Our target was Copper resistance protein C, with this sequence: MVSPARTFRYTLLVLASALTAPTVWAHAHLTHQYPAADAEVVAAPQALTLNFSEGIEPGFSGATITGPKHEGIKTRPAKRNEQDKKQLIVPLDETLKPGQYTVNWHVVSVDGHKTKGQYTFRVK

The starting binder was a helical miniprotein of 86 residues: DEELVEAFLRFLIRHARFFSREFQREVGRRLFEGEEPSPEVLRELLRMALREIRRASRRVRRAFERFLRRYPGEATREVLRELLSQ

Predicted starting complex, target first:
Amino acid sequence: MVSPARTFRYTLLVLASALTAPTVWAHAHLTHQYPAADAEVVAAPQALTLNFSEGIEPGFSGATITGPKHEGIKTRPAKRNEQDKKQLIVPLDETLKPGQYTVNWHVVSVDGHKTKGQYTFRVK
Amino acid sequence: DEELVEAFLRFLIRHARFFSREFQREVGRRLFEGEEPSPEVLRELLRMALREIRRASRRVRRAFERFLRRYPGEATREVLRELLSQ
Repeated sequence: MVSPARTFRYTLLVLASALTAPTVWAHAHLTHQYPAADAEVVAAPQALTLNFSEGIEPGFSGATITGPKHEGIKTRPAKRNEQDKKQLIVPLDETLKPGQYTVNWHVVSVDGHKTKGQYTFRVK
Repeated sequence: DEELVEAFLRFLIRHARFFSREFQREVGRRLFEGEEPSPEVLRELLRMALREIRRASRRVRRAFERFLRRYPGEATREVLRELLSQ
């Protein structure tokens, strides 16, 4: 049997948590990308596109991509889509062969917050 | 110190026209090499920023001074002394 005092204490903790931590994302997080995470694409992409929850600053942002043998893939400098300032574009400077690729990305939001992450995709 | 790094990035974004593309890429690379940059890395980046704004207006240089003063520490105090000796 739970005493009234213990029940009251749990209620206060839940309310305090809700009041002290509004879940506003201050950091950009990846919302979708092409190729998508875990996707298998037939045609080798000519660029990676990464879409974020906030606007990003392209000068401080970027991505690296490694191939199935852990080799670095040549890219051109990352840029922002100026018609969608939440999208980072990473042009590829070589044709991707069949296999699994790992993308490591890092972004700085327009508010100066740093975020990084990783995903994979495959080329048939 | 995450607060200092975020303040530094905000300064760089606000005054981006005074920072070369090469410097901006170096900042991105160095700040993401681990969980947190070492004091030595941060000092180096702050010194590079100081060199980049050498030809900037007095307004921009004063803004950098205000930033350095607001976040006192080993790296920022050293760079502040360099700024004030110019």

The site comprised a strand–loop–strand stretch of the target, from His106 to Lys116, together with Glu57 and the helical Gly59 and Phe60. The binder met it mainly with its first two helices. Every structure and binding effect here was computed, not measured. Mutated residues always belong to the binder, and the residues they touch belong to the target.

## Candidate 1

We began with asparagine in place of Phe32, alanine in place of Glu33, and aspartate in place of both Glu35 and Glu78. Phe32 had rested on the target's His106, Val108, Lys114, Thr115 and Lys116. Glu35 had grazed Lys114, and the others had no steady contact.

This variant's predicted binding outperformed the start, making it the working design. Asn32 kept His106 and Lys114, Ala33 and Asp35 brushed Lys116, and the binder's Arg25 gained a backbone-to-backbone hydrogen bond with Gly59. Smaller side chains may have let the backbones settle closer, though no single mutation could take the credit.

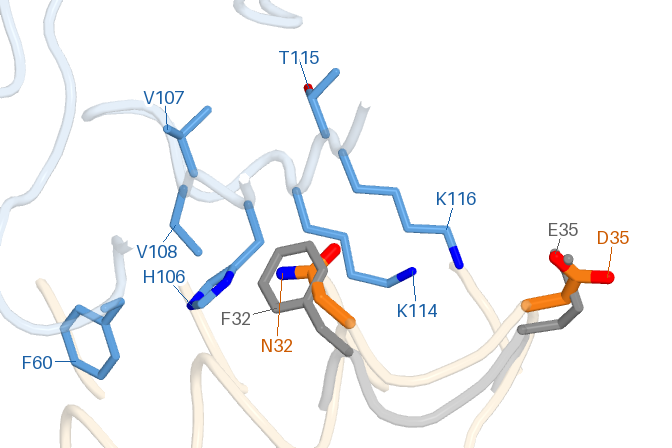
Asparagine in place of Phe32 and aspartate in place of Glu35 near the target's His106, Lys114 and Lys116, with old side chains gray, new ones orange and target residues blue. Dashes in these pictures mark polar contacts in a single prediction; the discussion ignores those that don't recur across predictions.

## Candidate 2

Next came tryptophan in place of Ile13, alanine in place of Arg25, glutamine in place of Leu31 and glutamate in place of Asp35. Ile13 had lain against Glu57 and Phe60, Arg25 had bonded to Gly59, and the other two had grazed the target's lysines.

Predicted binding dropped sharply, and no reliable complex emerged. Tryptophan may have been too bulky beside Phe60, but it was not tested alone.

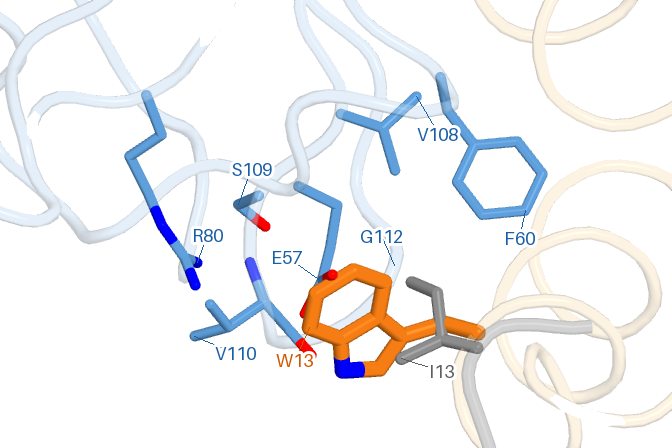
Tryptophan in place of Ile13, overlaid on the earlier pose, near the target's Glu57 and Phe60.

## Candidate 3

Here we had aspartate in place of Gly34, a loop residue with a backbone hydrogen bond to Lys116, and glutamate in place of Met48, which had no steady contact.

The mutant was expected to bind more avidly, and it became the working design. Asp34 made a backbone hydrogen bond to Lys114, the binder's Ala33 made one to Lys116, and its Asp35 formed a salt bridge with Lys116. A more acidic loop plausibly suited these lysines, although Glu48 may also have contributed.

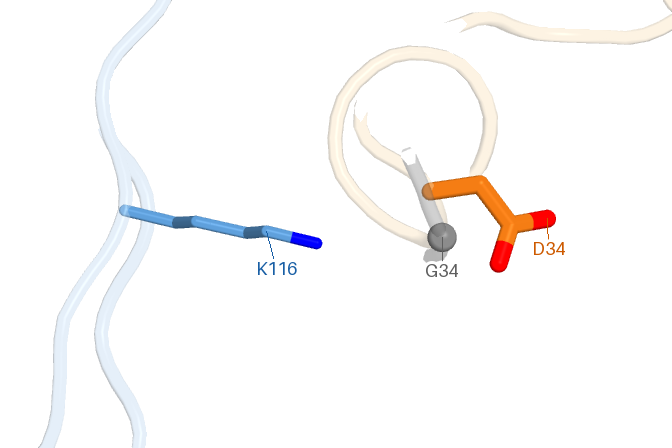
Aspartate in place of Gly34, with the target's Lys116.

## Candidate 4

This candidate had aspartate in place of Glu6, which had leaned on the target's His113 and hydrogen-bonded to it.

With this applied, computed binding stayed flat, and we kept Glu6. The shorter acid retained the hydrogen bond, perhaps the part that mattered, while losing the packing. The binder's Arg10 also left Asp111.

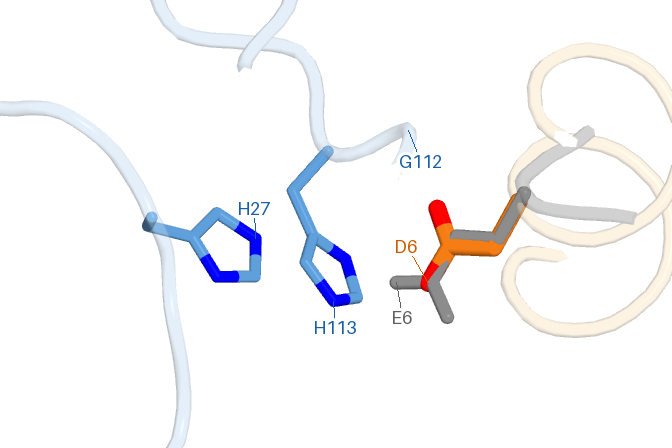
Aspartate in place of Glu6, beside the target's His113.

## Candidate 5

Then came glutamine in place of Arg29, which had only skimmed the target's His106.

The variant's modelled binding paralleled the working design's, so Arg29 stayed. Glutamine skimmed His106 too, suggesting that the positive charge added little.

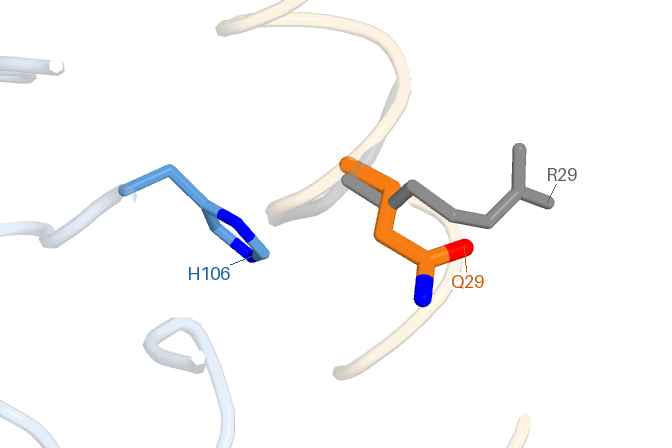
Glutamine in place of Arg29, with the target's His106.

## Candidate 6

This one combined arginine in place of both Leu9 and Asn32, methionine in place of Gln24 and valine in place of Ala33. Leu9 had covered Val108 and Gly112, and Gln24 had covered Gly59 and Phe60. Asn32 had touched His106 and Lys114 and, like Ala33, made a backbone hydrogen bond to Lys116.

Predicted binding fell steeply, leaving no trustworthy pose. Positive charges on a hydrophobic patch and beside lysines were plausible liabilities.

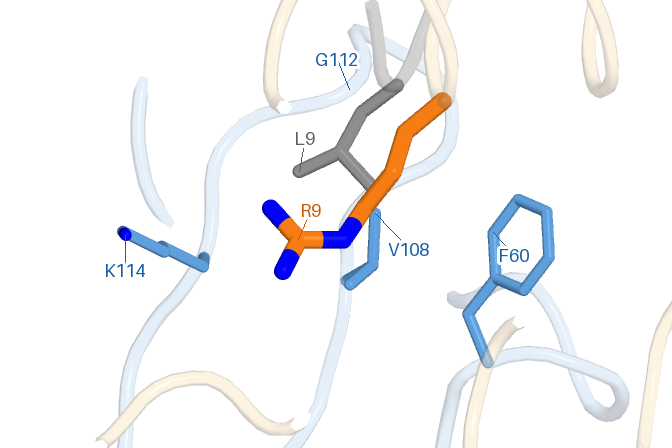
Arginine in place of Leu9, near the target's Val108 and Gly112.

## Candidate 7

The mutations were alanine in place of Val5, lysine in place of Arg29, phenylalanine in place of Leu31 and arginine in place of Ala33. Val5 had pressed on Lys114 and Arg29 had grazed His106, while Leu31 and Ala33 had backbone hydrogen bonds to Lys114 and Lys116, respectively.

This mutant was expected to bind far less avidly. Phe31 kept its bond and added packing on Lys114, but Ala5 lost contact and Arg33 only brushed Lys116. The binder's first helix gave up packing on Asp111, Gly112 and His113, though Ile13 reached Val108, so it may have shifted.

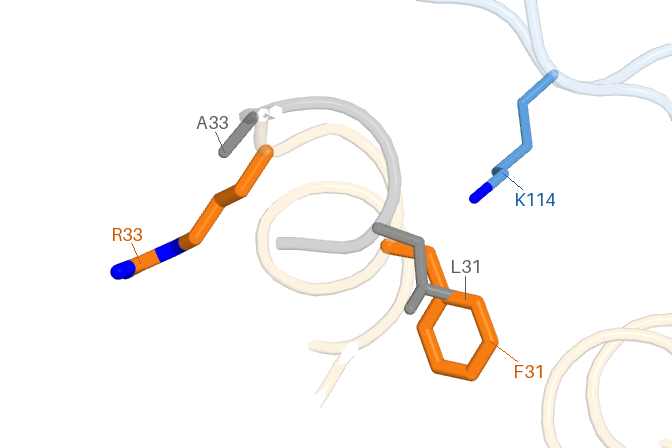
Phenylalanine in place of Leu31 and arginine in place of Ala33, with the target's Lys114.

## Candidate 8

We moved to valine in place of Glu6, alanine in place of Gln24, lysine in place of Arg29 and isoleucine in place of Ala33. The old residues had met, in order, His113, Gly59 with Phe60, His106 and Lys116.

With these applied, computed binding went far down, without a dependable pose. Valine could not supply glutamate's hydrogen bond, and alanine offered Phe60 less surface; either might have mattered.

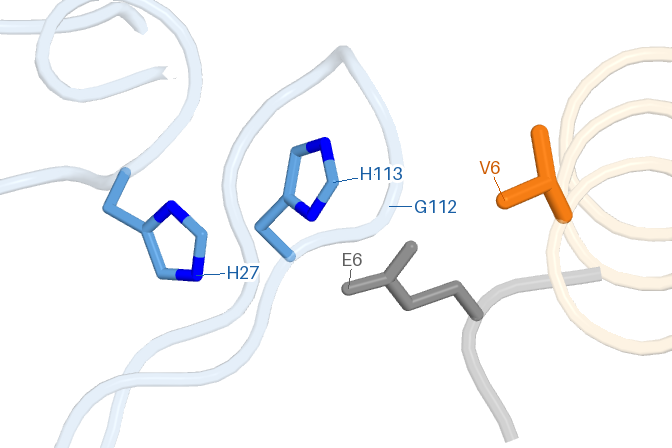
Valine in place of Glu6, overlaid on the earlier pose, beside the target's His113.

## Candidate 9

Here were phenylalanine in place of Val27, which had sat against Phe60, and threonine in place of Leu31, with its backbone hydrogen bond to Lys114.

The variant's predicted binding badly underperformed the working design's, and its placement was unresolved. The ring may have crowded Phe60, or threonine may have unsettled the helix.

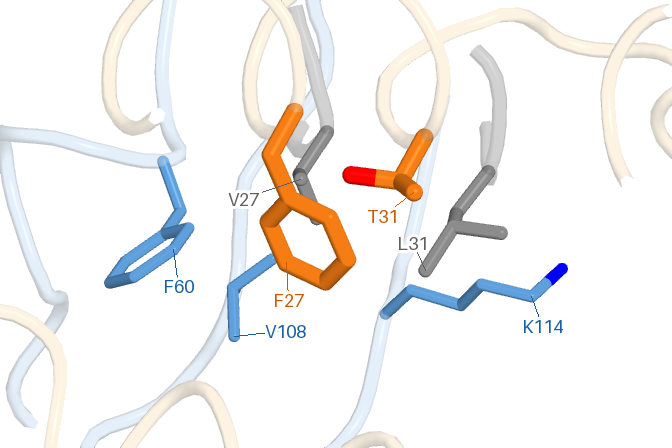
Threonine in place of Leu31 and phenylalanine in place of Val27, overlaid on the earlier pose, near the target's Phe60 and Lys114.

## Candidate 10

Another pair put leucine in place of Glu6, the partner of His113, and glutamate in place of Leu31, the partner of Lys114.

Modelled binding dropped heavily, with no convincing complex. An acid near a lysine sounds attractive, but any benefit may have been outweighed by losing leucine's hydrophobic bulk or the bond to His113.

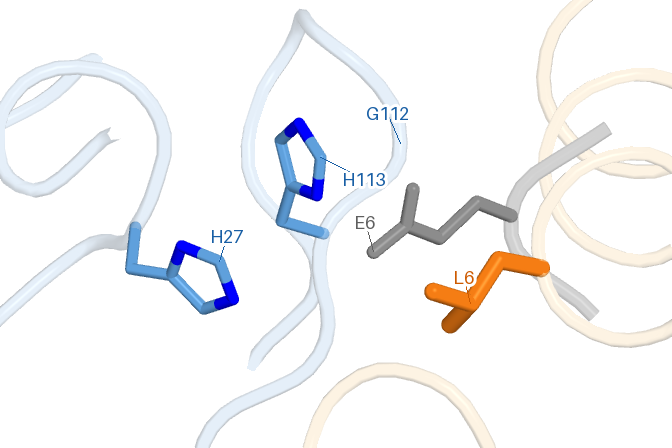
Leucine in place of Glu6, overlaid on the earlier pose, beside the target's His113.

## Candidate 11

This candidate carried tyrosine in place of Gln24, which had lain on Gly59 and Phe60, and phenylalanine in place of Asn32, which had met His106, Lys114 and Lys116.

The mutant was expected to bind much less avidly. Tyr24 kept the old partners, Phe32 reached Val108, and the binder's Leu9 gained packing. However, its Val5 left Lys114, and the backbone hydrogen bonds of residues 25, 32 and 33 disappeared. The rings may have held the backbones apart.

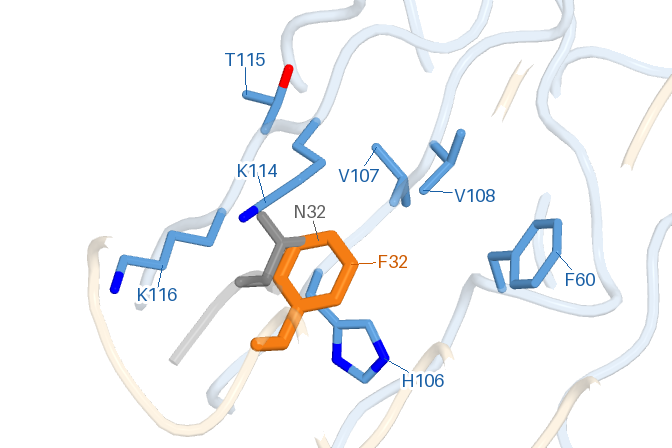
Phenylalanine in place of Asn32, near the target's His106, Val108 and Lys114.

## Candidate 12

We returned to the light contact with His106, with serine in place of Arg29.

With serine, predicted binding stayed flat, and the working design stood. Serine still brushed His106, so side-chain length seemed to matter little here.

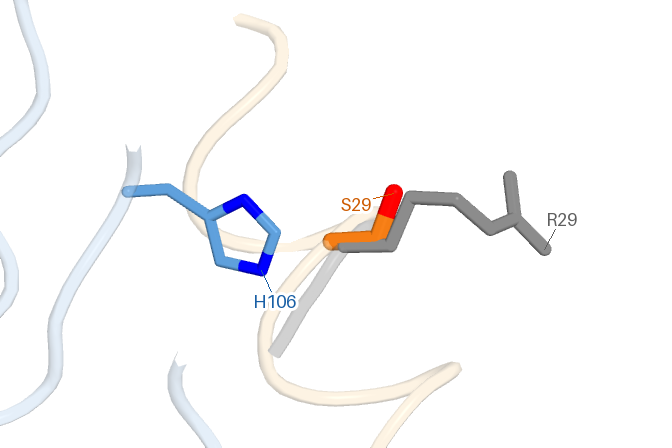
Serine in place of Arg29, with the target's His106.

## Candidate 13

Next were arginine in place of Leu12, which had rested on Phe60, and tryptophan in place of Asn32, beside His106, Lys114 and Lys116.

This variant's computed binding fell far short of the working design's, and no pose was credible. Losing leucine's fit and crowding the target's strands were both possible causes.

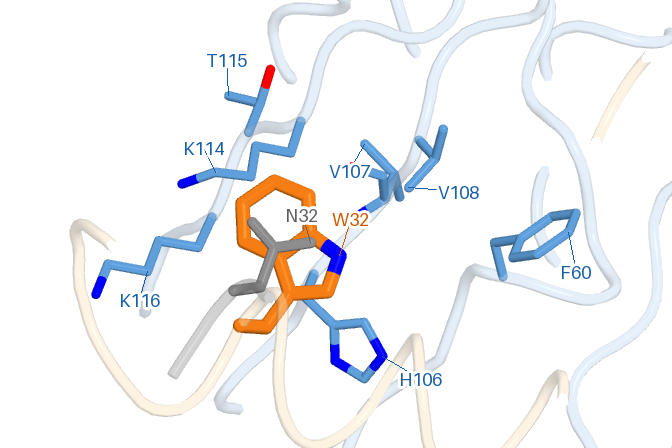
Tryptophan in place of Asn32, overlaid on the earlier pose, near the target's His106, Lys114 and Lys116.

## Candidate 14

A single mutation put valine in place of Leu12, again at the contact with Phe60.

Predicted binding plunged, and the binder found no reliable position. Hydrophobicity alone was evidently insufficient: valine is shorter and less comfortable in a helix, so leucine's shape probably mattered.

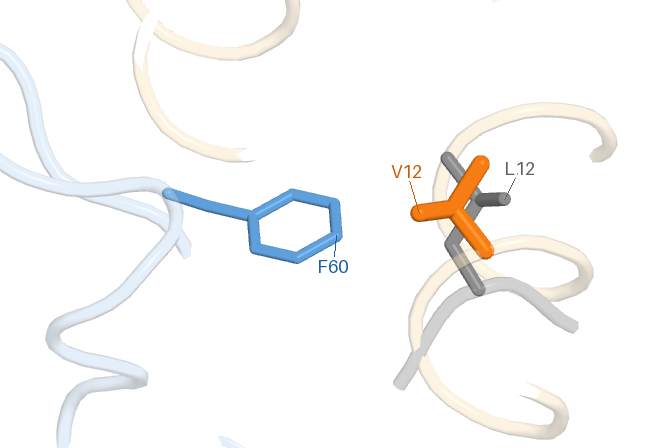
Valine in place of Leu12, with the target's Phe60.

## Candidate 15

This set had valine in place of Arg21, lysine in place of Arg29, phenylalanine in place of Leu31 and aspartate in place of Ala33. The arginines had grazed Gly59 and His106, and the other two had backbone hydrogen bonds to Lys114 and Lys116.

The mutant was expected to bind far more weakly. Phe31 lay against Lys114, but both bonds were gone, Val21 and Asp33 had no steady contact, and the binder's Asn32 left Lys114. The end of the helix had probably lost its fit.

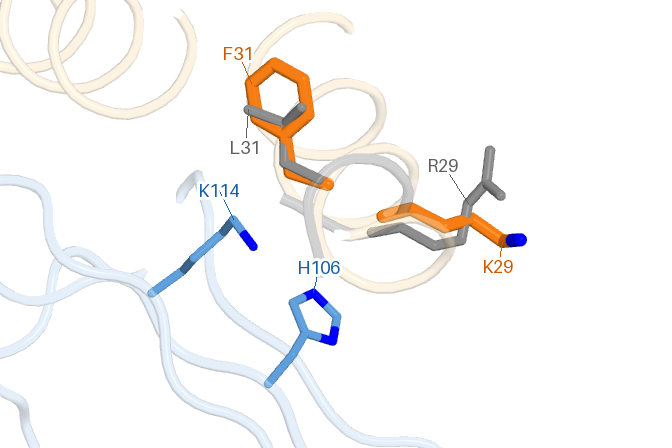
Phenylalanine in place of Leu31 and lysine in place of Arg29, with the target's His106 and Lys114.

## Candidate 16

Then came phenylalanine in place of Ile13, leucine in place of both Arg29 and Asn32, and glutamate in place of Asp35. Ile13 had touched Glu57 and Phe60, Arg29 had skimmed His106, and Asn32 and Asp35 had engaged both Lys114 and Lys116.

With these applied, modelled binding went down steeply. Lacking a dependable pose, we could only suspect crowding at Phe60 or disturbed bonds to the lysines.

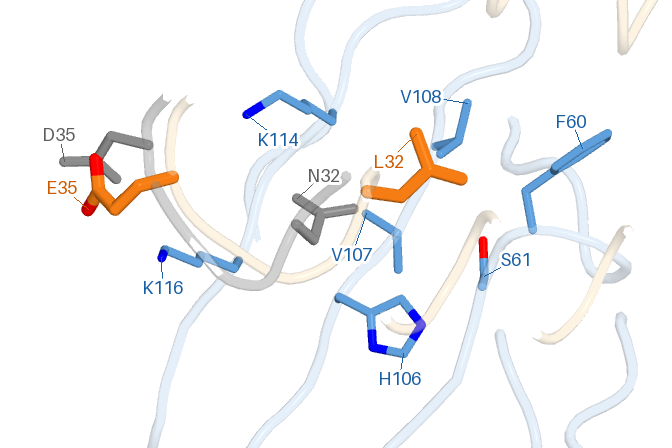
Leucine in place of Asn32 and glutamate in place of Asp35, overlaid on the earlier pose, near the target's His106, Lys114 and Lys116.

## Candidate 17

Here we had leucine in place of Glu6, phenylalanine in place of Arg21, histidine in place of Arg29 and tyrosine in place of Leu31. Glu6 and Leu31 had bonded to His113 and Lys114, while the arginines had brushed Gly59 and His106.

The variant's predicted binding greatly underperformed the working design's, with no settled pose. Losing the acid beside His113 was again a suspect, though not an isolated one.

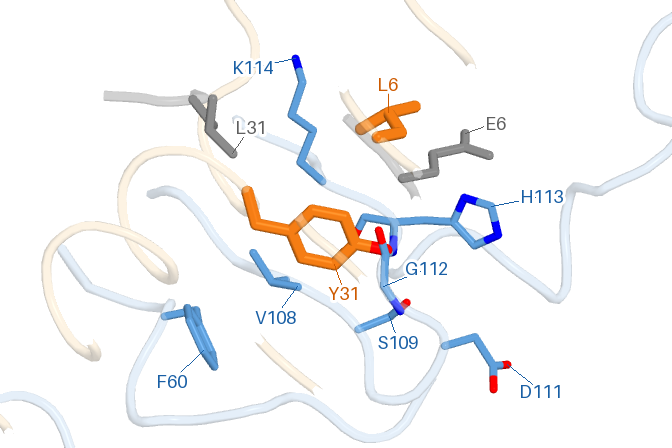
Leucine in place of Glu6 and tyrosine in place of Leu31, overlaid on the earlier pose, near the target's His113 and Lys114.

## Candidate 18

This candidate put lysine in place of Ala16, a first-helix residue with no steady target contact.

Predicted binding rose, and this became the working design. Lys16 formed a salt bridge with the target's Glu57. Its long, positive side chain apparently reached a partner that alanine could not.

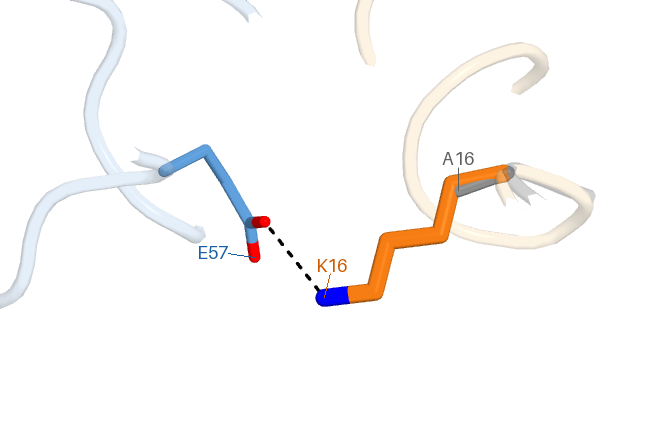
Lysine in place of Ala16, with the target's Glu57.

## Candidate 19

We also saw methionine alone in place of Gln24, which had lain across Gly59 and Phe60.

The mutant was expected to bind far less avidly. Met24 kept Phe60, which the binder's Leu9 now touched too, but lost Gly59. Farther along, Asn32 lost its packing on Lys114 and its hydrogen bond to the Thr115 backbone, and Ala33 lost its bond to Lys116. Glutamine may therefore have helped position the whole second helix.

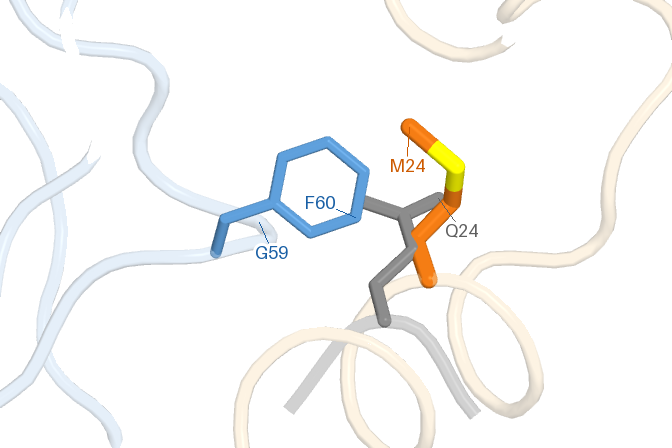
Methionine in place of Gln24, with the target's Gly59 and Phe60.

## The design and its target

The best design was candidate 18, carrying the mutations of candidates 1 and 3 plus Lys16: DEELVEAFLRFLIRHKRFFSREFQREVGRRLNADDEPSPEVLRELLREALREIRRASRRVRRAFERFLRRYPGEATRDVLRELLSQ

It was predicted to bind far better than the start, with a confidently modelled interface.

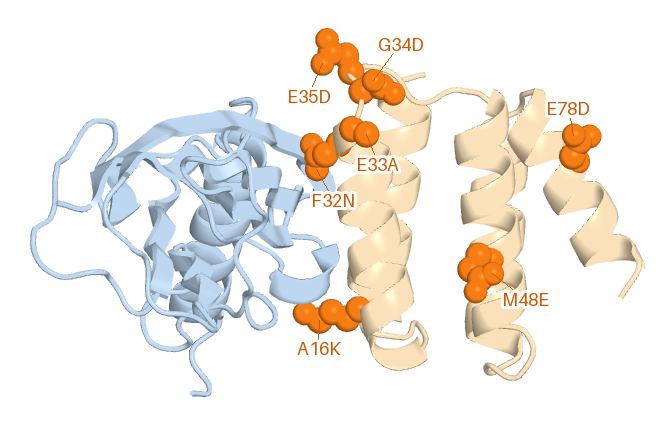
The final complex, with the target pale blue, the binder pale orange and side chains differing from the start as orange spheres.

The predictions favored a close-fitting hydrophobic center, with the binder's Leu12, Ile13 and Val27 against the target's Phe60, and its Leu9 on Val108 and Gly112. Leu12 and the neighboring Gln24 had the clearest support, since a single modest substitution at either was very costly.

Around that center, they favored lysine at binder position 16 for the target's Glu57, and an acid of either length at position 6 for His113. The target's Lys114 and Lys116 were best met by Leu31, a compact Asn32 and Ala33, and an acidic Asp34–Asp35 loop, largely through backbone hydrogen bonds, with Val5 resting on Lys114. Position 29 tolerated smaller polar residues.

They disfavored added bulk or charge in the center, large side chains at positions 31 to 33, and hydrophobic replacements for Glu6, although those warnings came from combined mutations. Extra packing did not compensate in candidates that lost the backbone hydrogen bonds.